Target: SPOR domain-containing protein from Cellvibrionaceae, possibly a single domain: MQATIVYGFDSAQVASRFLNRVRASDFRGVKASFRQGGTQVRIVYPLAELDGYDSTCADLDELASALDGIEISHQ

Starting antibody Fv, numbered sequentially along each chain: VH: EVQLVESGGGLVQPGGSLRLSCAASGYSITTGSTNWVRQAPGKGLEWVGRINLLAETEQYSGKFKGRFTISADTSKNTAYLQMNSLRAEDTAVYYCARREYINRYNTFVWGQGTLVTVSS VL: DIQMTQSPSSLSASVGDRVTITCRSSQSLSAGDGINYLEWYQQKPGKAPKLLIYKASNLGSGVPSRFSGSGSGTDFTLTISSLQPEDFATYYCFQGLSTPYTFGQGTKVEIK

All structures and binding outcomes here are computed predictions, not measurements.

## Mutant 1

The heavy chain takes R to Q at position 50 and N to L at position 52. R50 forms salt bridges with target D10 and D68, while N52 hydrogen-bonds to D68 and the A66 backbone. In silico, affinity falls far below the starting baseline, and no reliable pose emerges. Stripping both polar partners from target D68 may be responsible.

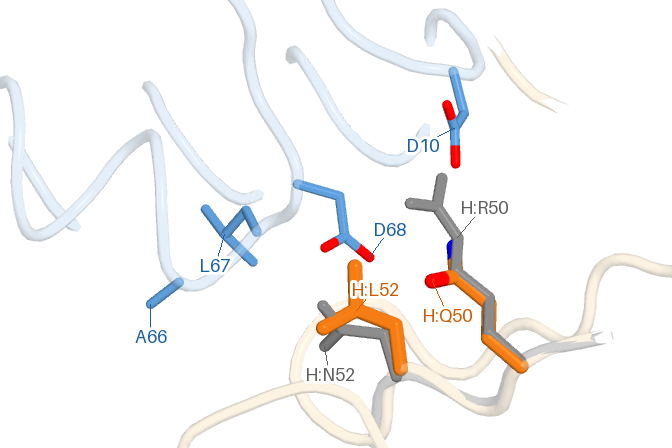
Heavy-chain R50Q and N52L overlaid on the baseline pose near target D10, A66 and D68, with old side chains gray, new ones orange and target residues blue. Throughout, dashed lines are the polar contacts of just the one model drawn; the text follows the consensus of the predictions, so the two can differ.

## Mutant 2

The heavy chain takes T to F at position 31, which grazes target A66, and Y to P at position 101, which rests against target D61, E62 and S65. Binding would probably be about unchanged, so the baseline stays. P101 only brushes S65, but heavy-chain G32 gains a backbone hydrogen bond with target A66, perhaps offsetting the lost packing.

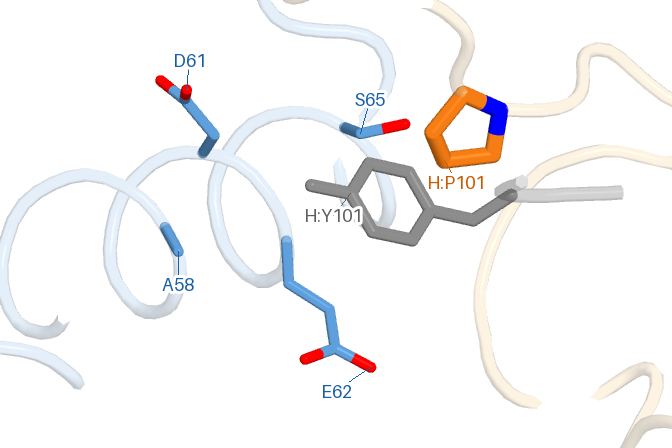
Heavy-chain Y101P beside target D61, E62 and S65.

## Mutant 3

The heavy chain takes L to F at position 54 and N to Y at position 106. L54 lies against target R21, A66 and L67, and N106 hydrogen-bonds to the target S65 backbone. Predicted binding suffers. F54 additionally reaches target L63, while Y106 trades the hydrogen bond for packing. The added bulk may not repay that polar loss.

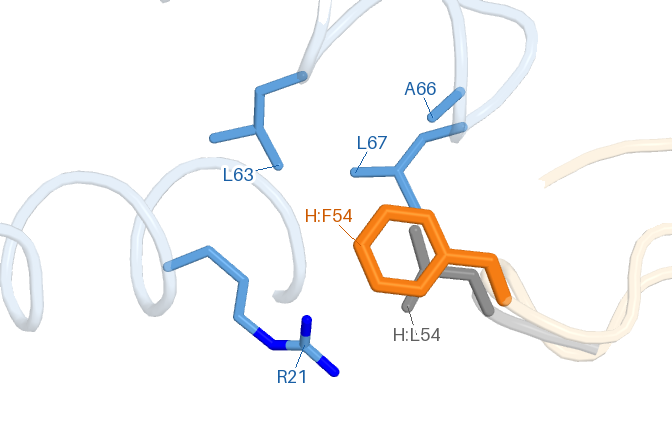
Heavy-chain L54F among target R21, L63, A66 and L67.

## Mutant 4

The heavy chain takes T to L at position 31, at the edge of target A66, and R to D at position 50, the partner of target D10 and D68. Predicted affinity comes back flat, and neither mutation is kept. D50 loses the salt bridges and puts a negative charge near D68. The contacts do not explain this tolerance, but R50 appears dispensable in this background.

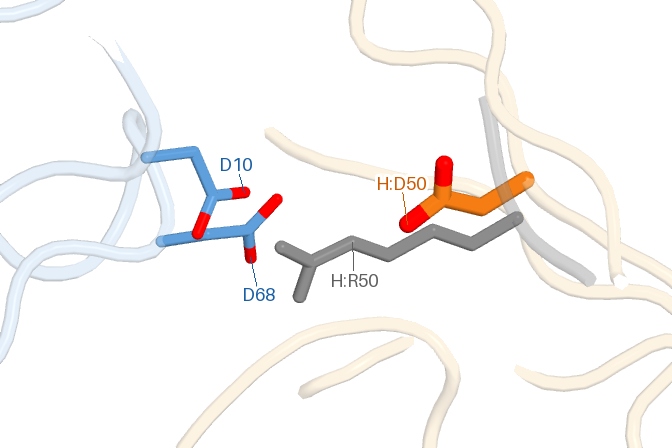
Heavy-chain R50D near target D10 and D68.

## Mutant 5

Heavy-chain R to A at position 104 replaces a salt-bridge partner of target D61. Light-chain G to F at position 32 alters a residue that skims target I72. This is a weaker predicted binder than the baseline. F32 gains a backbone hydrogen bond with I72 and packs against I72 and S73, but A104 hardly reaches D61. The lost charge pair plausibly outweighs these gains.

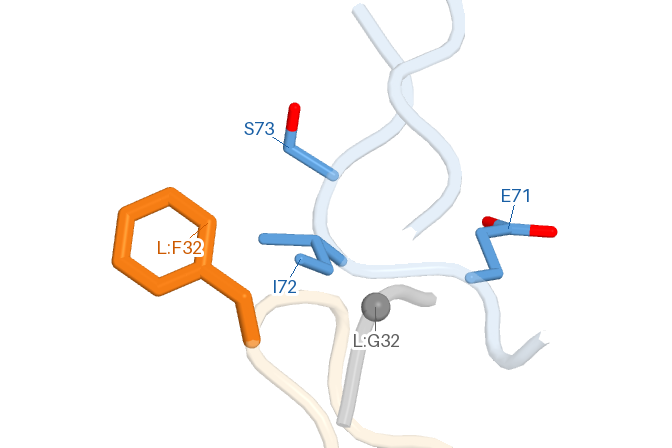
Light-chain G32F beside target E71, I72 and S73.

## Mutant 6

The heavy chain takes G to Y at position 32, which just meets target A66, and E to G at position 56, which packs and pairs with target R17. Modelled affinity declines relative to the baseline. Y32 leans on A66, but G56 makes no lasting contact, and heavy-chain N106 loses its bond to the target S65 backbone. Giving up the R17 salt bridge is a likely cost.

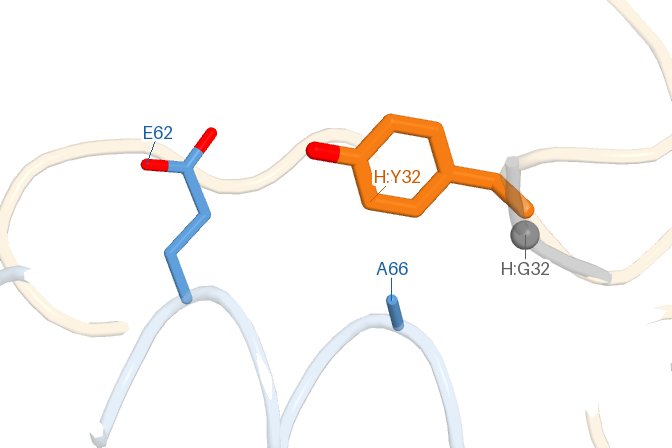
Heavy-chain G32Y near target E62 and A66.

## Mutant 7

Heavy-chain T to F at position 31, bordering target A66, joins light-chain Y to M at position 37, which sits against target I70. Binding would probably improve, and this becomes the baseline. M37 keeps the I70 contact. In the heavy chain, G32 bonds to the target A66 backbone, Y101 to D61, and N106 to the S65 side chain instead of its backbone. The G32 and N106 bonds also appear in mutant 2, so F31 may help seat these loops.

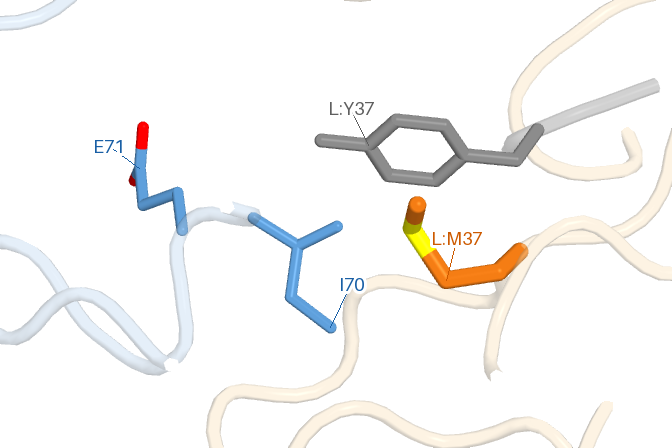
Light-chain Y37M beside target I70 and E71.

## Mutant 8

Heavy-chain E to W at position 56 changes the partner of target R17. Light-chain A to W at position 31 changes a residue lightly touching target E71 and I72. Binding is predicted to weaken. W56 still lies against R17, and W31 covers target I70 and I72, but the salt bridge and some packing elsewhere disappear. Aromatic surface seems a poor substitute for the charge pair.

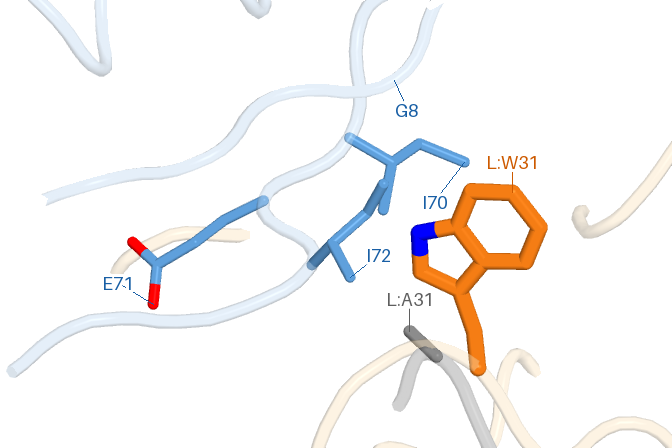
Light-chain A31W near target I70, E71 and I72.

## Mutant 9

The heavy chain takes G to L at position 32 and N to T at position 106. G32 shares a backbone hydrogen bond with target A66, and N106 bonds to target S65. Computed affinity is sharply down. Both bonds vanish. Glycine may permit a close approach to the helix, and threonine may be too short to reach the serine properly.

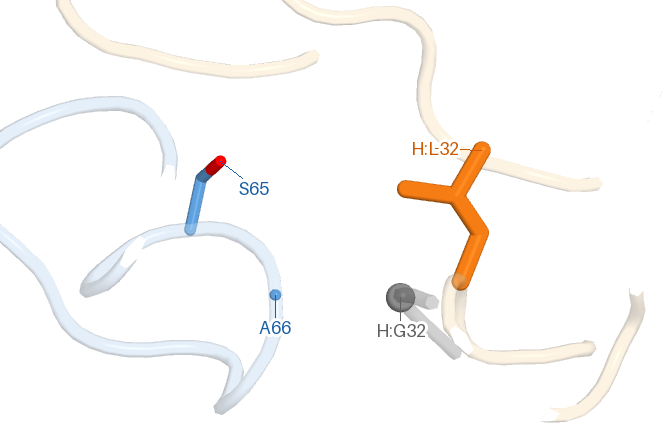
Heavy-chain G32L near target S65 and A66.

## Mutant 10

Heavy-chain F to I at position 31, next to target A66, accompanies light-chain D to S at position 33. D33 sits near the like-charged target E71, packs against S73 and bonds to the I72 and H74 backbones. The mutant is a weaker predicted hit than the baseline. S33 removes the repulsion and keeps I72 and S73 but loses H74, while I31 still only grazes A66. These contacts leave the cause unclear.

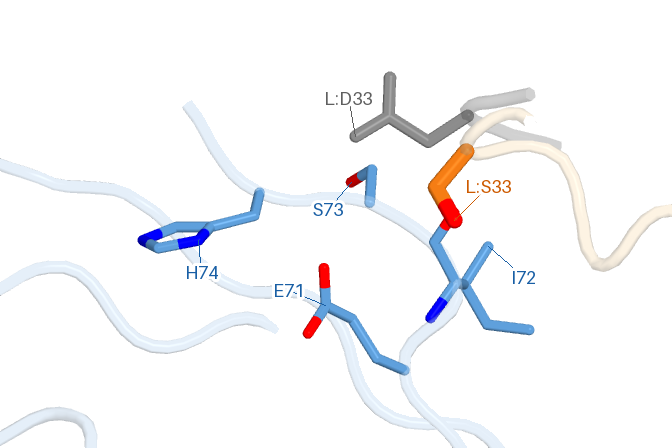
Light-chain D33S beside target E71, I72, S73 and H74.

## Mutant 11

The heavy chain takes N to V at position 52, which bonds to target A66 and D68, and E to Y at position 56, which pairs with target R17. In silico, affinity drops steeply, with no dependable pose. Valine cannot make asparagine's side-chain hydrogen bonds and tyrosine has no negative charge, so either could contribute.

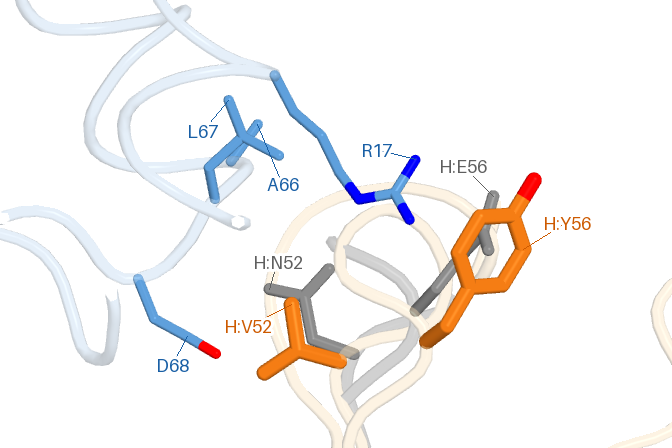
Heavy-chain N52V and E56Y overlaid on the baseline pose near target R17, A66 and D68.

## Mutant 12

The heavy chain takes L to V at position 54, against target R21, A66 and L67, and Y to H at position 101, which bonds to target D61 and packs against D61 and S65. Binding would probably be severely compromised, and the pose is uncertain. Since position 101 tolerates proline in mutant 2, valine underfilling the hydrophobic patch is a reasonable suspicion, though histidine could also be responsible.

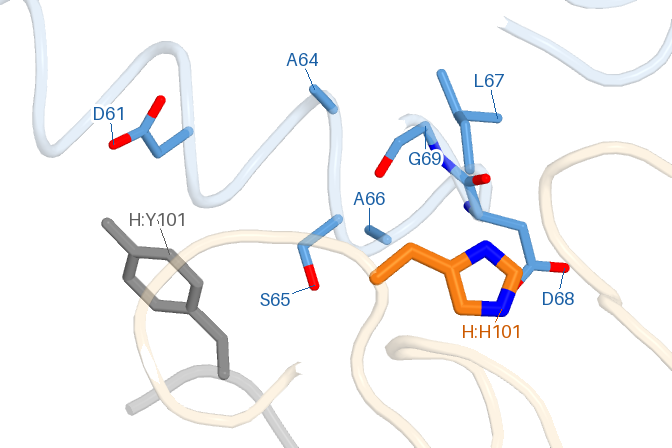
Heavy-chain Y101H overlaid on the baseline pose near target D61 and S65.

## Mutant 13

Heavy-chain R to S at position 50 replaces the partner of target D10 and D68. Light-chain L to D at position 97 alters a residue brushing target I70. Predicted binding suffers badly, leaving no trustworthy pose. Losing R50 is tolerated in mutant 4, so adding a carboxylate beside hydrophobic I70, on an already acidic surface, may matter here.

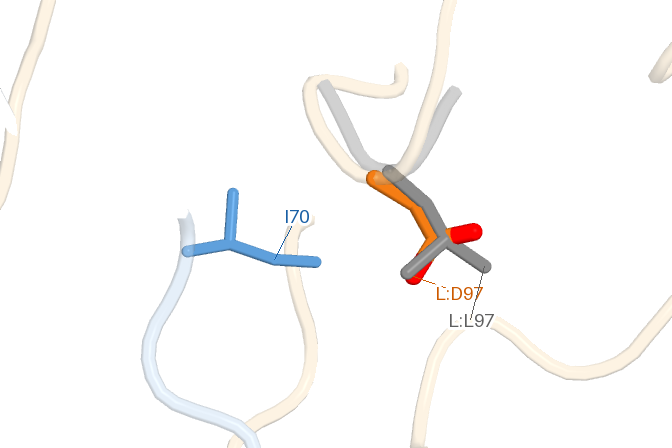
Light-chain L97D overlaid on the baseline pose near target I70.

## Mutant 14

The heavy chain takes R to D at position 50, opposite target D10 and D68, and R to S at position 104. R104 now pairs with target D61 and E71, packs against C57 and H74, and hydrogen-bonds to H74. Predicted affinity is far down, and no pose is convincing. D50 is tolerated in mutant 4, which points toward the loss of R104, or of both positive charges together, although the backgrounds differ.

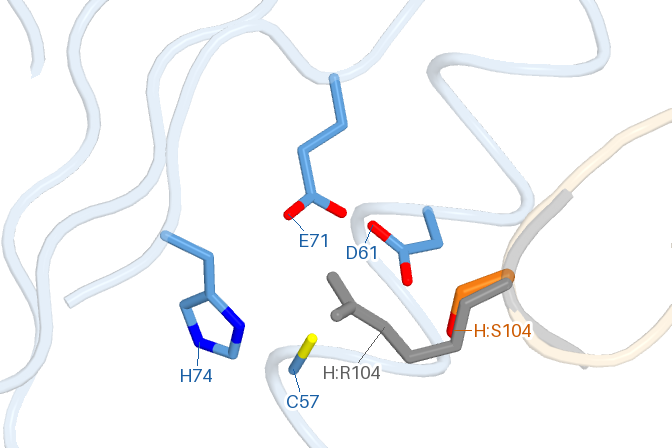
Heavy-chain R104S overlaid on the baseline pose near target C57, D61, E71 and H74.

## Mutant 15

The light chain takes D to P at position 33, which runs along target E71 to H74, and T to V at position 99, which has no persistent contact. This is a stronger predicted hit and becomes the baseline. P33 only skims target I72, and V99 just reaches target D10, so new contacts do not explain the gain. Proline may stiffen the loop. Removing the repulsion with E71 is not sufficient in mutant 10.

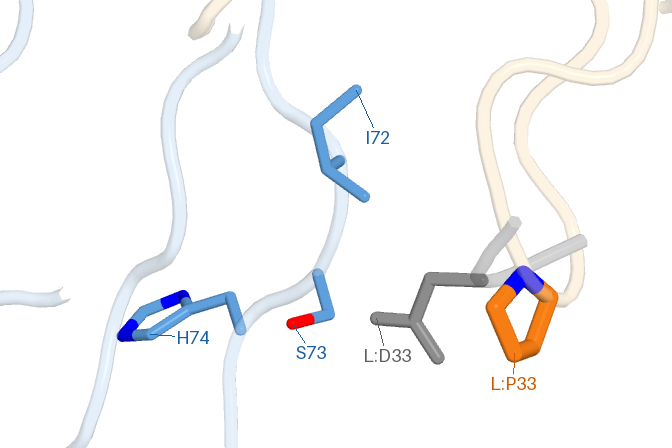
Light-chain D33P beside target I72, S73 and H74.

## Mutant 16

Heavy-chain Y to L at position 101 changes a residue bonded to target D61 and packed against D61 and E62. Light-chain M to Y at position 37 restores the original residue against target I70. Modelled affinity improves over the baseline, and both mutations carry forward. L101 gives up the hydrogen bond but spans D61, E62 and S65, while Y37 adds a bond to the target E71 backbone. Tyrosine's value may depend on its surroundings, since its removal accompanies a gain in mutant 7.

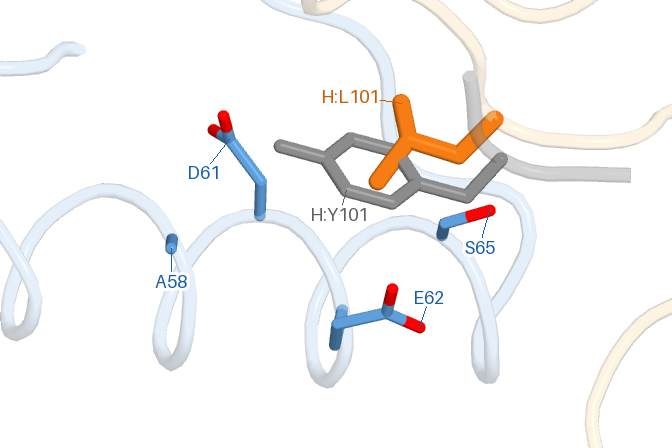
Heavy-chain Y101L beside target D61, E62 and S65.

## Mutant 17

The heavy chain takes R to K at position 50, paired with target D10 and D68, and L to M at position 54, against target R21, A66 and L67. Binding would probably stay about the same, so the baseline stands. K50 keeps the salt bridges and M54 keeps the packing, consistent with conserved charge and hydrophobic character.

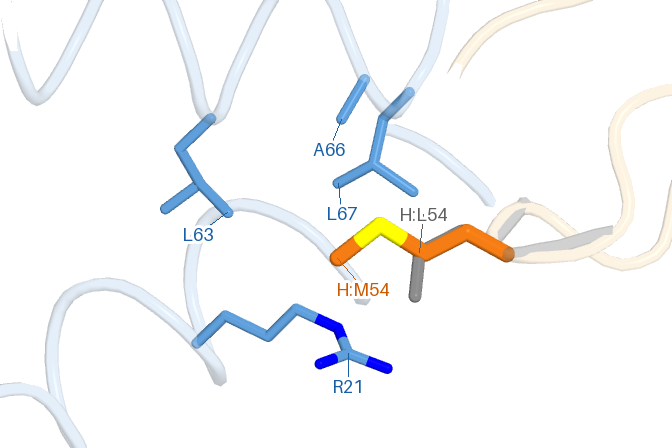
Heavy-chain L54M among target R21, L63, A66 and L67.

## The resulting design

Mutant 16 is the best overall, with a confidently modelled interface and far better predicted binding than the start. It carries heavy-chain F31 and L101 and light-chain P33 and V99.

Final sequence: VH: EVQLVESGGGLVQPGGSLRLSCAASGYSITFGSTNWVRQAPGKGLEWVGRINLLAETEQYSGKFKGRFTISADTSKNTAYLQMNSLRAEDTAVYYCARRELINRYNTFVWGQGTLVTVSS VL: DIQMTQSPSSLSASVGDRVTITCRSSQSLSAGPGINYLEWYQQKPGKAPKLLIYKASNLGSGVPSRFSGSGSGTDFTLTISSLQPEDFATYYCFQGLSVPYTFGQGTKVEIK

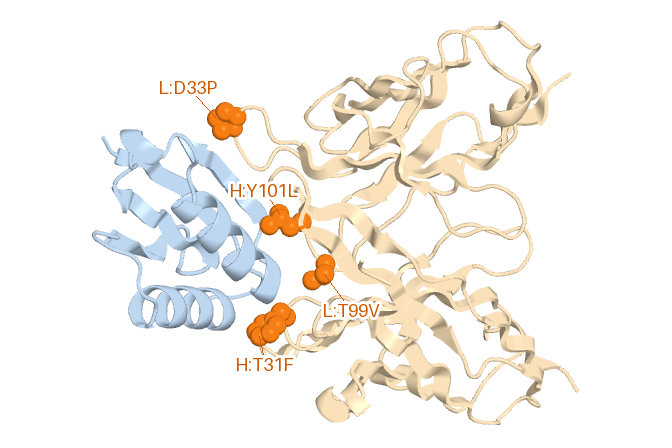
The final complex, with the target pale blue, the binder pale orange and side chains that differ from the start as orange spheres.

## What the predictions favor

Mutations always come in pairs here, so individual preferences are inferences. The predictions favor polar partners at the target's charged sites. In the heavy chain, these are N52 for target D68 and the A66 backbone, E56 for target R17, and R104 for target D61 and E71. Arginine or lysine at heavy-chain position 50 complements target D10 and D68, though that charge is not always required.

Along the target helix, they favor heavy-chain leucine or methionine at 54 against A66 and L67, leucine at 101 across D61, E62 and S65, and asparagine at 106 for S65. Heavy-chain F31 followed by G32 accompanies a backbone bond to target A66. At the target's I70 to I72 strand, the favored light-chain combination is Y37 with P33.

The predictions argue against replacing heavy-chain N52, E56, R104 or N106, enlarging heavy-chain G32, shrinking heavy-chain L54, or placing an acid at light-chain position 97. Extra aromatic contact generally fails to improve predicted binding when it comes with the loss of a salt bridge or hydrogen bond.